# Side-chain edits in a minibinder against a DsrE family protein

The target is a DsrE family protein from a Chloroflexota bacterium. Its site combines a helix face, the N-terminus and the C-terminal strand with the loop leading into it. The binder has 69 residues, with a short strand followed by two helices.

Target sequence: MHLVLCLLSGPRSEGAHTVKALATAALEGGHRVSVFLAGDGTGHGETLAPLRQAGARVVGCSADAAVRGWDRPGMPGRGSFVDLGEMAADADHLLVF

Starting binder: SNNYFSWPTVAPSPEAIDFYKIIIKALKKLIEEAPSEDAKENWTEMKEEFEELLAEAEEEEEEEEEEEN

Every structure and binding effect described here is predicted by computation, not measured. Each mutant is made from and compared with the parent, the best design up to that point. Edits always refer to the binder.

## The surface around target H93 and L95

Mutant 1 changes F to Y at position 50 and L to E at position 53, both in the second helix. F50 rests on target L95, and L53 grazes target H93. With these edits in the binder, predicted affinity falls. Neither new residue keeps a steady contact, the pose shifts, and binder E15 loses its hydrogen bond to the target M1 backbone. Added polarity probably suits the greasy surface around L95 poorly. The parent stays.

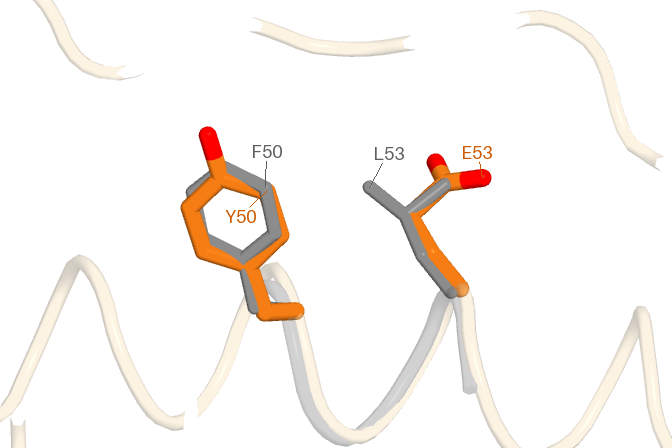
F to Y at position 50 and L to E at position 53, with the old binder laid onto the new pose, old side chains gray and new ones orange; target residues, blue in these close-ups, are too distant to appear. These views use one predicted model apiece and draw its polar contacts as dashes; some don't hold up in repeat predictions, and the text doesn't count them.

Mutant 2 changes S to T at strand position 6 and Y to Q at position 20 in the first helix. Both old residues touch and hydrogen-bond to target H93, and S6 also bonds to the target D92 backbone. If these edits are introduced, binding is expected to weaken. T6 makes a backbone bond with target L94 instead, and Q20 hardly reaches H93. Losing the hold on this histidine is the likely cost, and the edits are dropped.

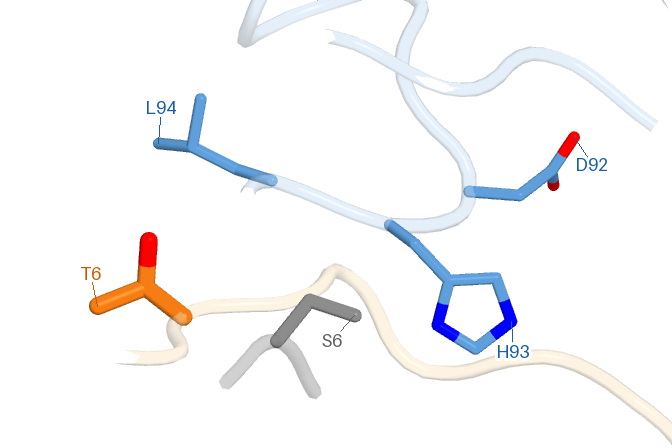
S to T at position 6, with target D92, H93 and L94.

Mutant 3 changes S to Y at position 6 and F to V at position 19. S6 bonds to target D92 and H93, while F19, in the first helix, lies against target M1, L3, H31 and H93. Against the parent, the mutant is predicted to be much weaker and is set aside. It finds no reliable placement on the target. Tyrosine may crowd the strand, or valine may underfill the space of the ring.

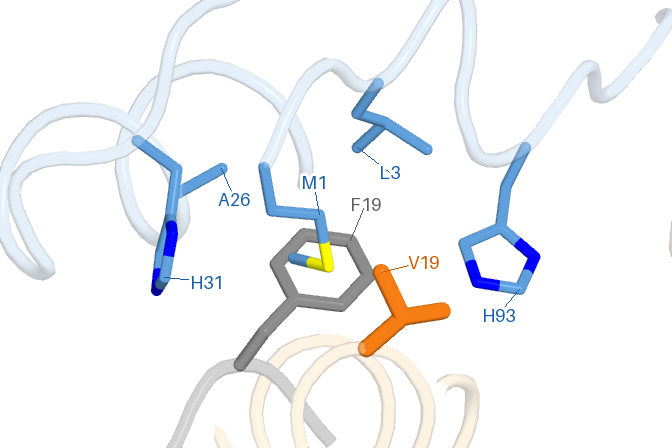
F to V at position 19, with target M1, L3, A26, H31 and H93.

Mutant 4 changes V to Q at position 10, D to S at position 18 and F to L at position 50. V10, in the loop after the strand, touches target M1 and D92; D18, in the first helix, bonds to target H31; F50 covers target L95. The predicted effect on binding is strongly unfavorable. Q10 and L50 have no lasting contact, and S18 only brushes H31. Loosening several parts of the interface at once probably explains the drop, so the parent is retained.

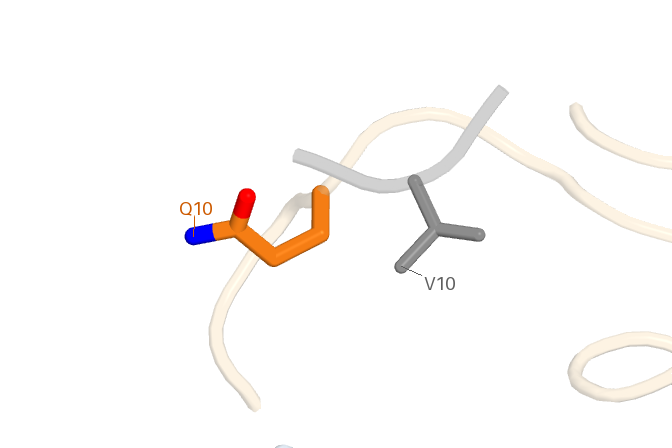
V to Q at position 10, with the old binder laid onto the new pose and no target residue near enough to draw.

## The target helix and the adjoining strand

Mutant 5 changes N to I at position 3, F to Y at position 5 and W to R at position 43. The old strand residues N3 and F5 lightly touch the target strand from L94 to V96. W43, in the second helix, leans on target E14 and H17 and hydrogen-bonds to T18. With these edits, predicted affinity rises, and the mutant becomes the parent. I3 and Y5 still touch only lightly, but R43 forms a salt bridge with target E14, and binder E33 gains a bond to target H17. Charge pairing is a plausible cause, although no mutant tests R43 alone.

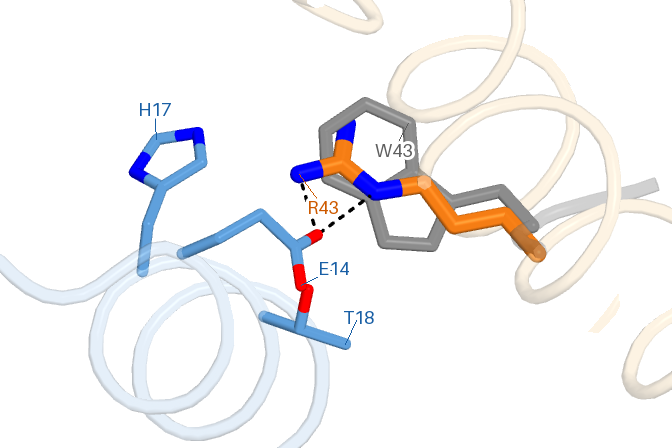
W to R at position 43, with target E14, H17 and T18.

Mutant 6 changes Y to V at strand position 4 and I to Y at position 23 in the first helix. In this parent, Y4 touches target V96 and I23 touches target L22. If these edits are made, binding is expected to weaken sharply. V4 bonds to the V96 backbone and Y23 reaches target L95 as well as L22, but the pose moves and the binder's hydrogen bonds to target M1 and H31 break. The larger ring may wedge the helix out of place. Neither edit is kept.

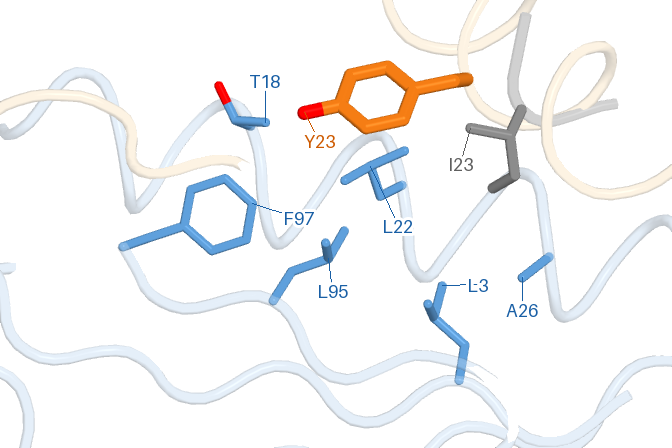
I to Y at position 23, with target L3, T18, L22, A26, L95 and F97.

Mutant 7 changes E to V at position 15 and L to Q at position 30, toward opposite ends of the first helix. E15 bonds to the target M1 backbone, and L30 sits on target T18, A21 and L22. Relative to the parent, the prediction is far weaker, and the parent stands. No convincing complex emerges. Valine cannot supply a side-chain hydrogen bond, and glutamine brings an amide to a mostly nonpolar patch, so either could be responsible.

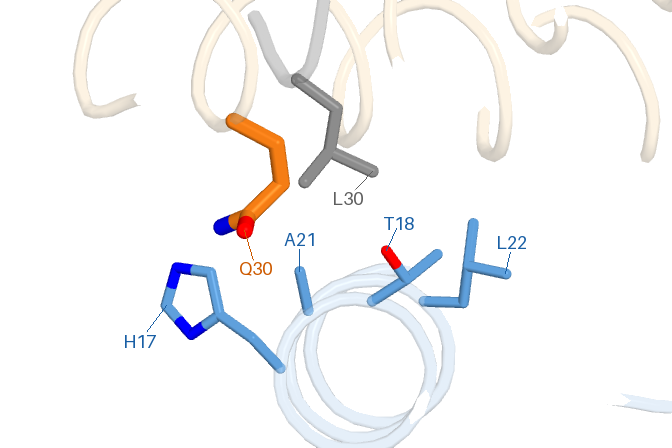
L to Q at position 30, with target H17, T18, A21 and L22.

Mutant 8 changes E to D at position 15 and M to L at position 46. E15 touches and bonds to target M1, while M46, in the second helix, contacts target F97. The predicted effect on binding is about neutral. D15 preserves the bond to the M1 backbone, and L46 settles on target L95 instead. Each edit conserves the old chemistry, which probably explains the tolerance. The parent is unchanged.

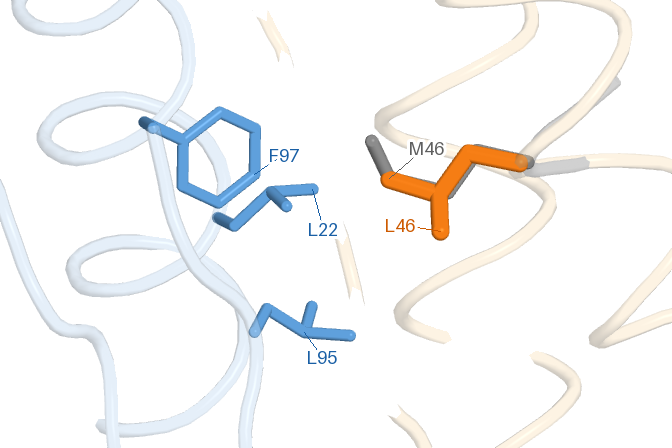
M to L at position 46, with target L22, L95 and F97.

## The acidic residues D92 and E14 of the target

Mutant 9 changes Y to F at position 4, W to R at position 7 and V to I at position 10. Y4 touches target V96, the loop residue W7 lies on target A88 and A91, and V10 has no steady partner in this parent. With these edits in place, predicted affinity rises, and all three carry forward. F4 covers target L95, I10 reaches target D92 and H93, and R7 makes both a backbone bond and a salt bridge with D92. Binder N2 and S6 also gain bonds to target V96 and H93, respectively. Together, the edits appear to fasten the strand along the target's sheet edge.

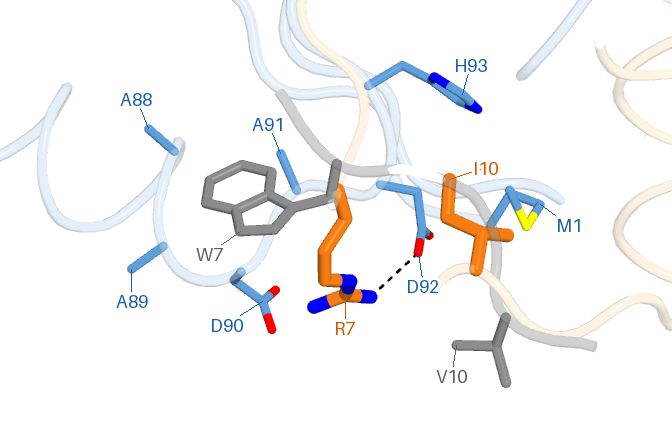
W to R at position 7 and V to I at position 10, with target M1 and A88 through H93.

Mutant 10 changes A to D at position 39 and K to R at position 40, early in the second helix. A39 touches target E14, and K40 has no regular contact. If these edits are introduced, binding is expected to stay about the same. R40 remains out of contact, while D39 places a like charge near E14. Solvent exposure may soften that repulsion. The edits are not adopted.

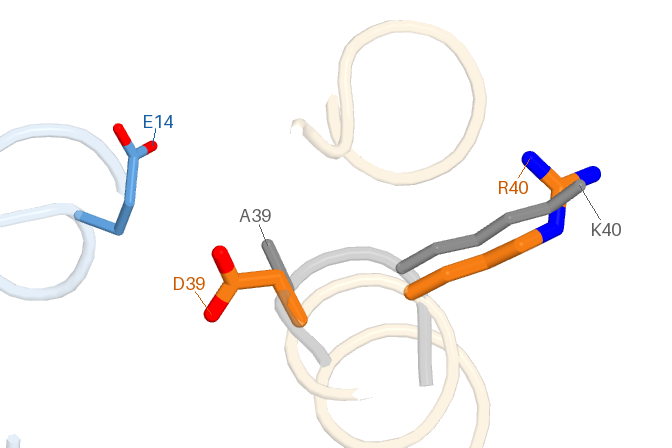
A to D at position 39 and K to R at position 40, with target E14.

Mutant 11 changes R to N at position 7, E to D at position 15 and D to M at position 18. R7 pairs with target D92, E15 bonds to target M1, and D18 bonds to target H31. Compared with the parent, it is predicted to be weaker and is discarded. N7 keeps the backbone bond to D92 and bonds to target A91, but forms no salt bridge, and M18 leaves H31. D15 retains its bond and was tolerated in mutant 8, so suspicion falls on the other two edits.

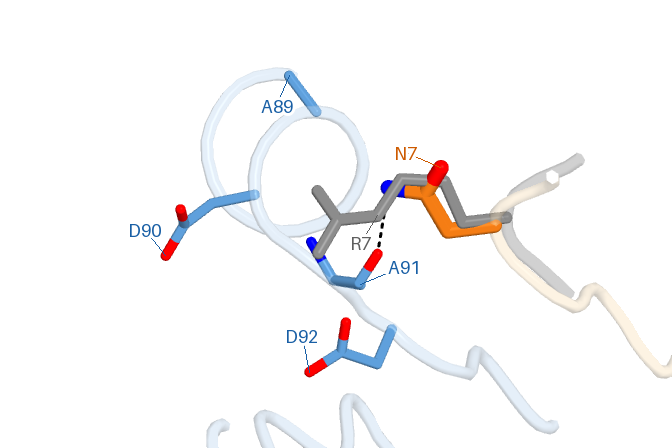
R to N at position 7, with target A89, D90, A91 and D92.

## The sheet edge and the helices beside it

Mutant 12 changes I to E at position 3, A to I at position 16 and L to I at position 30. I3 now lies on target V96 and bonds to its backbone, A16 touches target M1, and L30 covers target T18, A21 and L22. The predicted effect on binding is unfavorable, so the parent remains. I16 and I30 keep the same partners. E3 keeps the backbone bond but no longer rests on V96, and binder S6 loses its bond to target H93. Giving up nonpolar contact along the strand is one likely cost.

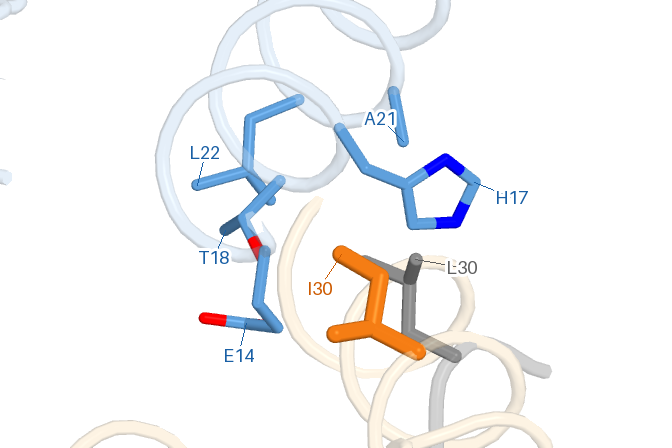
L to I at position 30, with target E14, H17, T18, A21 and L22.

Mutant 13 changes S to E at position 6 and F to Y at position 19. S6 bonds to target H93, and F19 nestles against target M1, L3 and H31. With these edits, predicted affinity falls. Y19 gains a bond to H93 but leaves L3, and E6 touches H93 without bonding. Binder N2 and I3 also lose their bonds to target V96, suggesting that a loosened strand outweighs the new bond. The mutant is not kept.

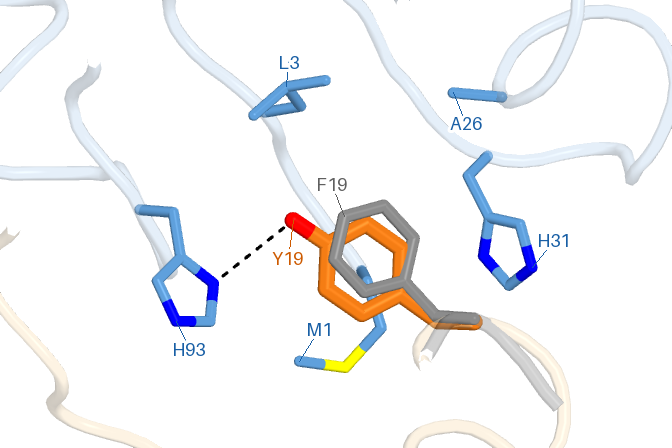
F to Y at position 19, with target M1, L3, A26, H31 and H93.

Mutant 14 changes E to A at position 15, R to M at position 43 and M to A at position 46. E15 bonds to target M1, R43 pairs with target E14 and bonds to T18, and M46 touches target F97. If these edits are made, binding is expected to weaken greatly. A15 and M43 only skim the target, and A46 has no steady contact. The combined loss of polar and nonpolar anchors is the probable cause, and the parent stays.

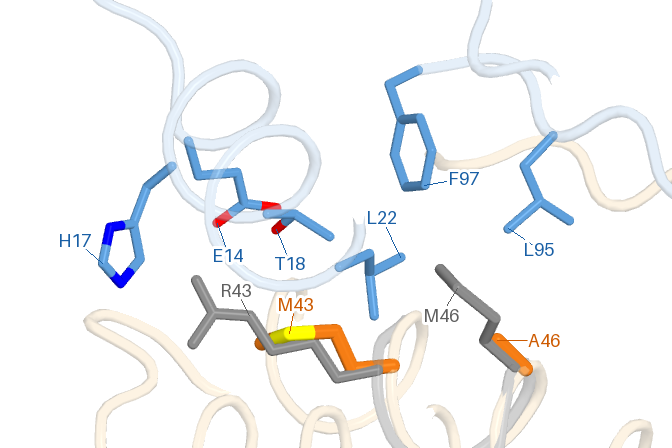
R to M at position 43 and M to A at position 46, with target E14, H17, T18, L22, L95 and F97.

Mutant 15 changes Y to R at position 5 and A to L at position 26 in the first helix. Y5 lies on target L94 and bonds to its backbone, while A26 grazes target L22 and A25. Against the parent, the prediction is much weaker, and both edits are dropped. L26 presses on target A21, L22 and A25, and R5 moves to target H93. Binder F4 takes over the L94 backbone bond, and binder N2 and I3 lose their bonds to V96. The strand seems to slip by one residue, which extra helix contact does not offset.

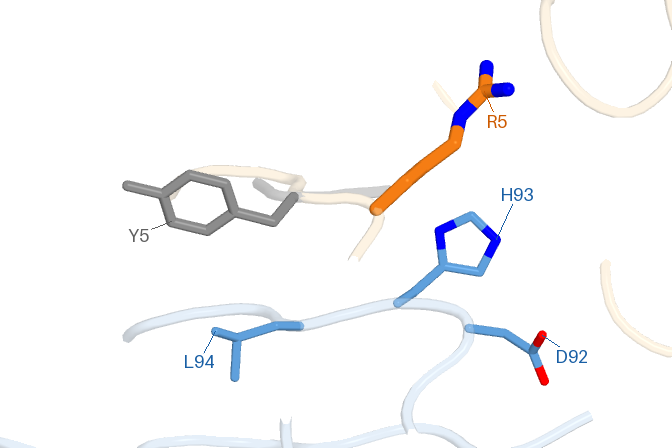
Y to R at position 5, with target D92, H93 and L94.

## The second helix and the strand-to-loop junction

Mutant 16 changes E to Y at positions 49 and 61 in the second helix. Neither glutamate has a steady target contact. The predicted effect on binding is favorable, and this mutant becomes the parent. The tyrosines make no steady contact either. Elsewhere, binder I10 gains target M1 and binder I23 regains target L22, while binder Y20 loses its bond to target H93. These contacts do not explain the gain; reduced negative charge on a very acidic helix may contribute.

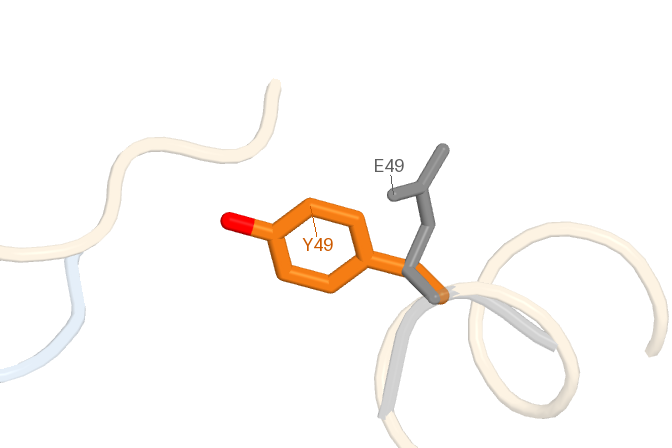
E to Y at position 49, with no target residue near enough to draw.

Mutant 17 changes R to I at position 7 and D to E at position 18. R7 bonds to the backbones of target D90, A91 and D92 and makes the D92 salt bridge, while D18 bonds to target H31. With these edits, predicted affinity falls steeply. E18 keeps the H31 bond, but I7 moves to target L95, the pose shifts, and binder N2 and I3 lose their bonds to V96. Without arginine's polar network, the strand probably loses its alignment. The parent is retained.

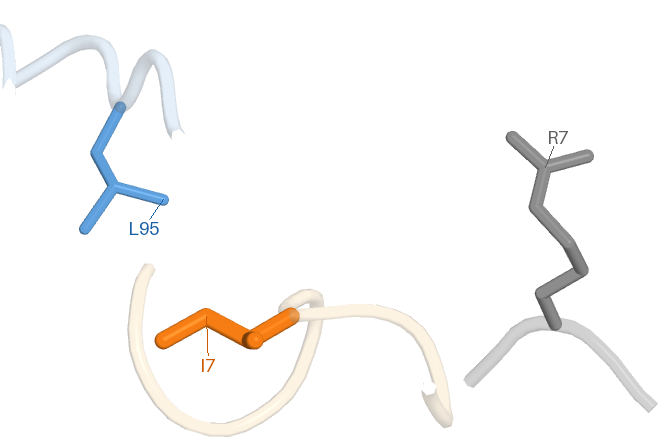
R to I at position 7, with the old binder laid onto the new pose and target L95 drawn.

Mutant 18 changes N to K at position 2, S to A at position 6 and R to I at position 7. N2, just before the strand, bonds to target V96 and touches F97; S6 bonds to target H93; R7 holds the target loop at D92. If these edits are introduced, binding is expected to weaken markedly. K2 and A6 make only glancing contact, I7 rests on H93, and binder I3 and F4 lose their hold on the target strand. Polar bonds vanish at both ends of the binder strand, probably releasing it. The edits are dropped.

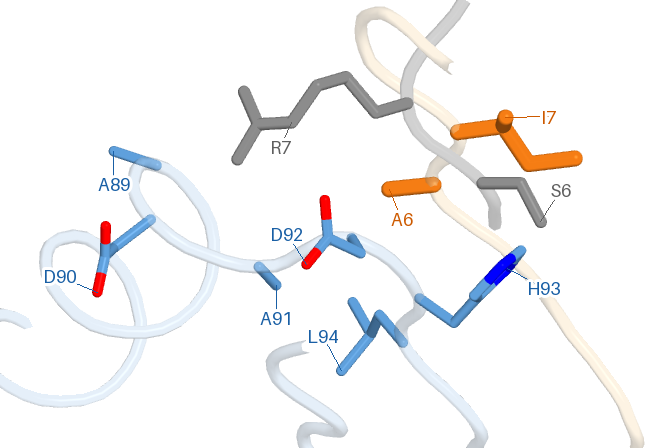
R to I at position 7 and S to A at position 6, with target A89 through L94.

Mutant 19 changes R to F at position 7, F to Y at position 19 and Y to L at position 20. R7 engages target D90 to D92, F19 touches target M1, L3, H31 and H93, and Y20 touches H93. Relative to the parent, it is predicted to be far weaker and is not kept. Y19 holds its partners and adds an H93 bond, while L20 loses contact. F7 now bonds to the backbone of target L94, and binder Y5 to that of V96. The strand has apparently slid by two residues, plausibly because the D92 pairing is gone.

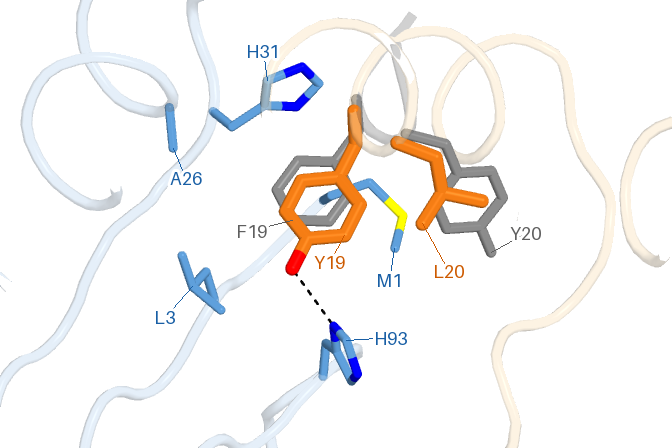
F to Y at position 19 and Y to L at position 20, with target M1, L3, A26, H31 and H93.

## The assembled interface

The best design is mutant 16, which includes the edits of mutants 5 and 9. It is predicted to bind far better than the starting binder, and its modelled interface is confident.

Final binder: SNIFYSRPTIAPSPEAIDFYKIIIKALKKLIEEAPSEDAKENRTEMKEYFEELLAEAEEEYEEEEEEEN

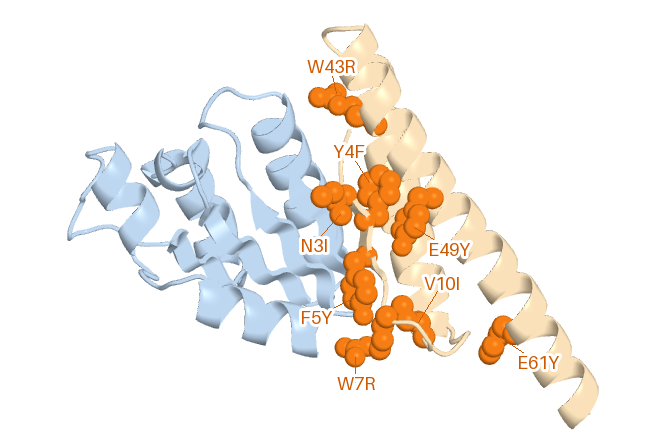
The whole final complex, with the target pale blue, the binder pale orange and side chains that differ from the start as orange spheres.

The predictions favor a binder strand aligned with the target's sheet edge, where binder positions 3, 5 and 7 bond to the backbones of target V96, L94 and D92. Nonpolar or aromatic side chains suit positions 3 to 5, flanked by asparagine at 2 and a small serine at 6 for target H93. Arginines at 7 and 43 complement target D92 and E14, and isoleucine at 10 adds packing. On the binder helices, the predictions favor phenylalanine at 19 and 50, tyrosine at 20, aliphatic residues at 23, 30 and 46, and acids at 15 and 18 for the target M1 backbone and H31. Tyrosines at 49 and 61 are favored as a pair, for unclear reasons.

Because every mutant combines edits, these preferences are inferences. The predictions argue against removing the arginines, putting polar groups on the nonpolar patches, and adding local contacts at the price of moving the strand.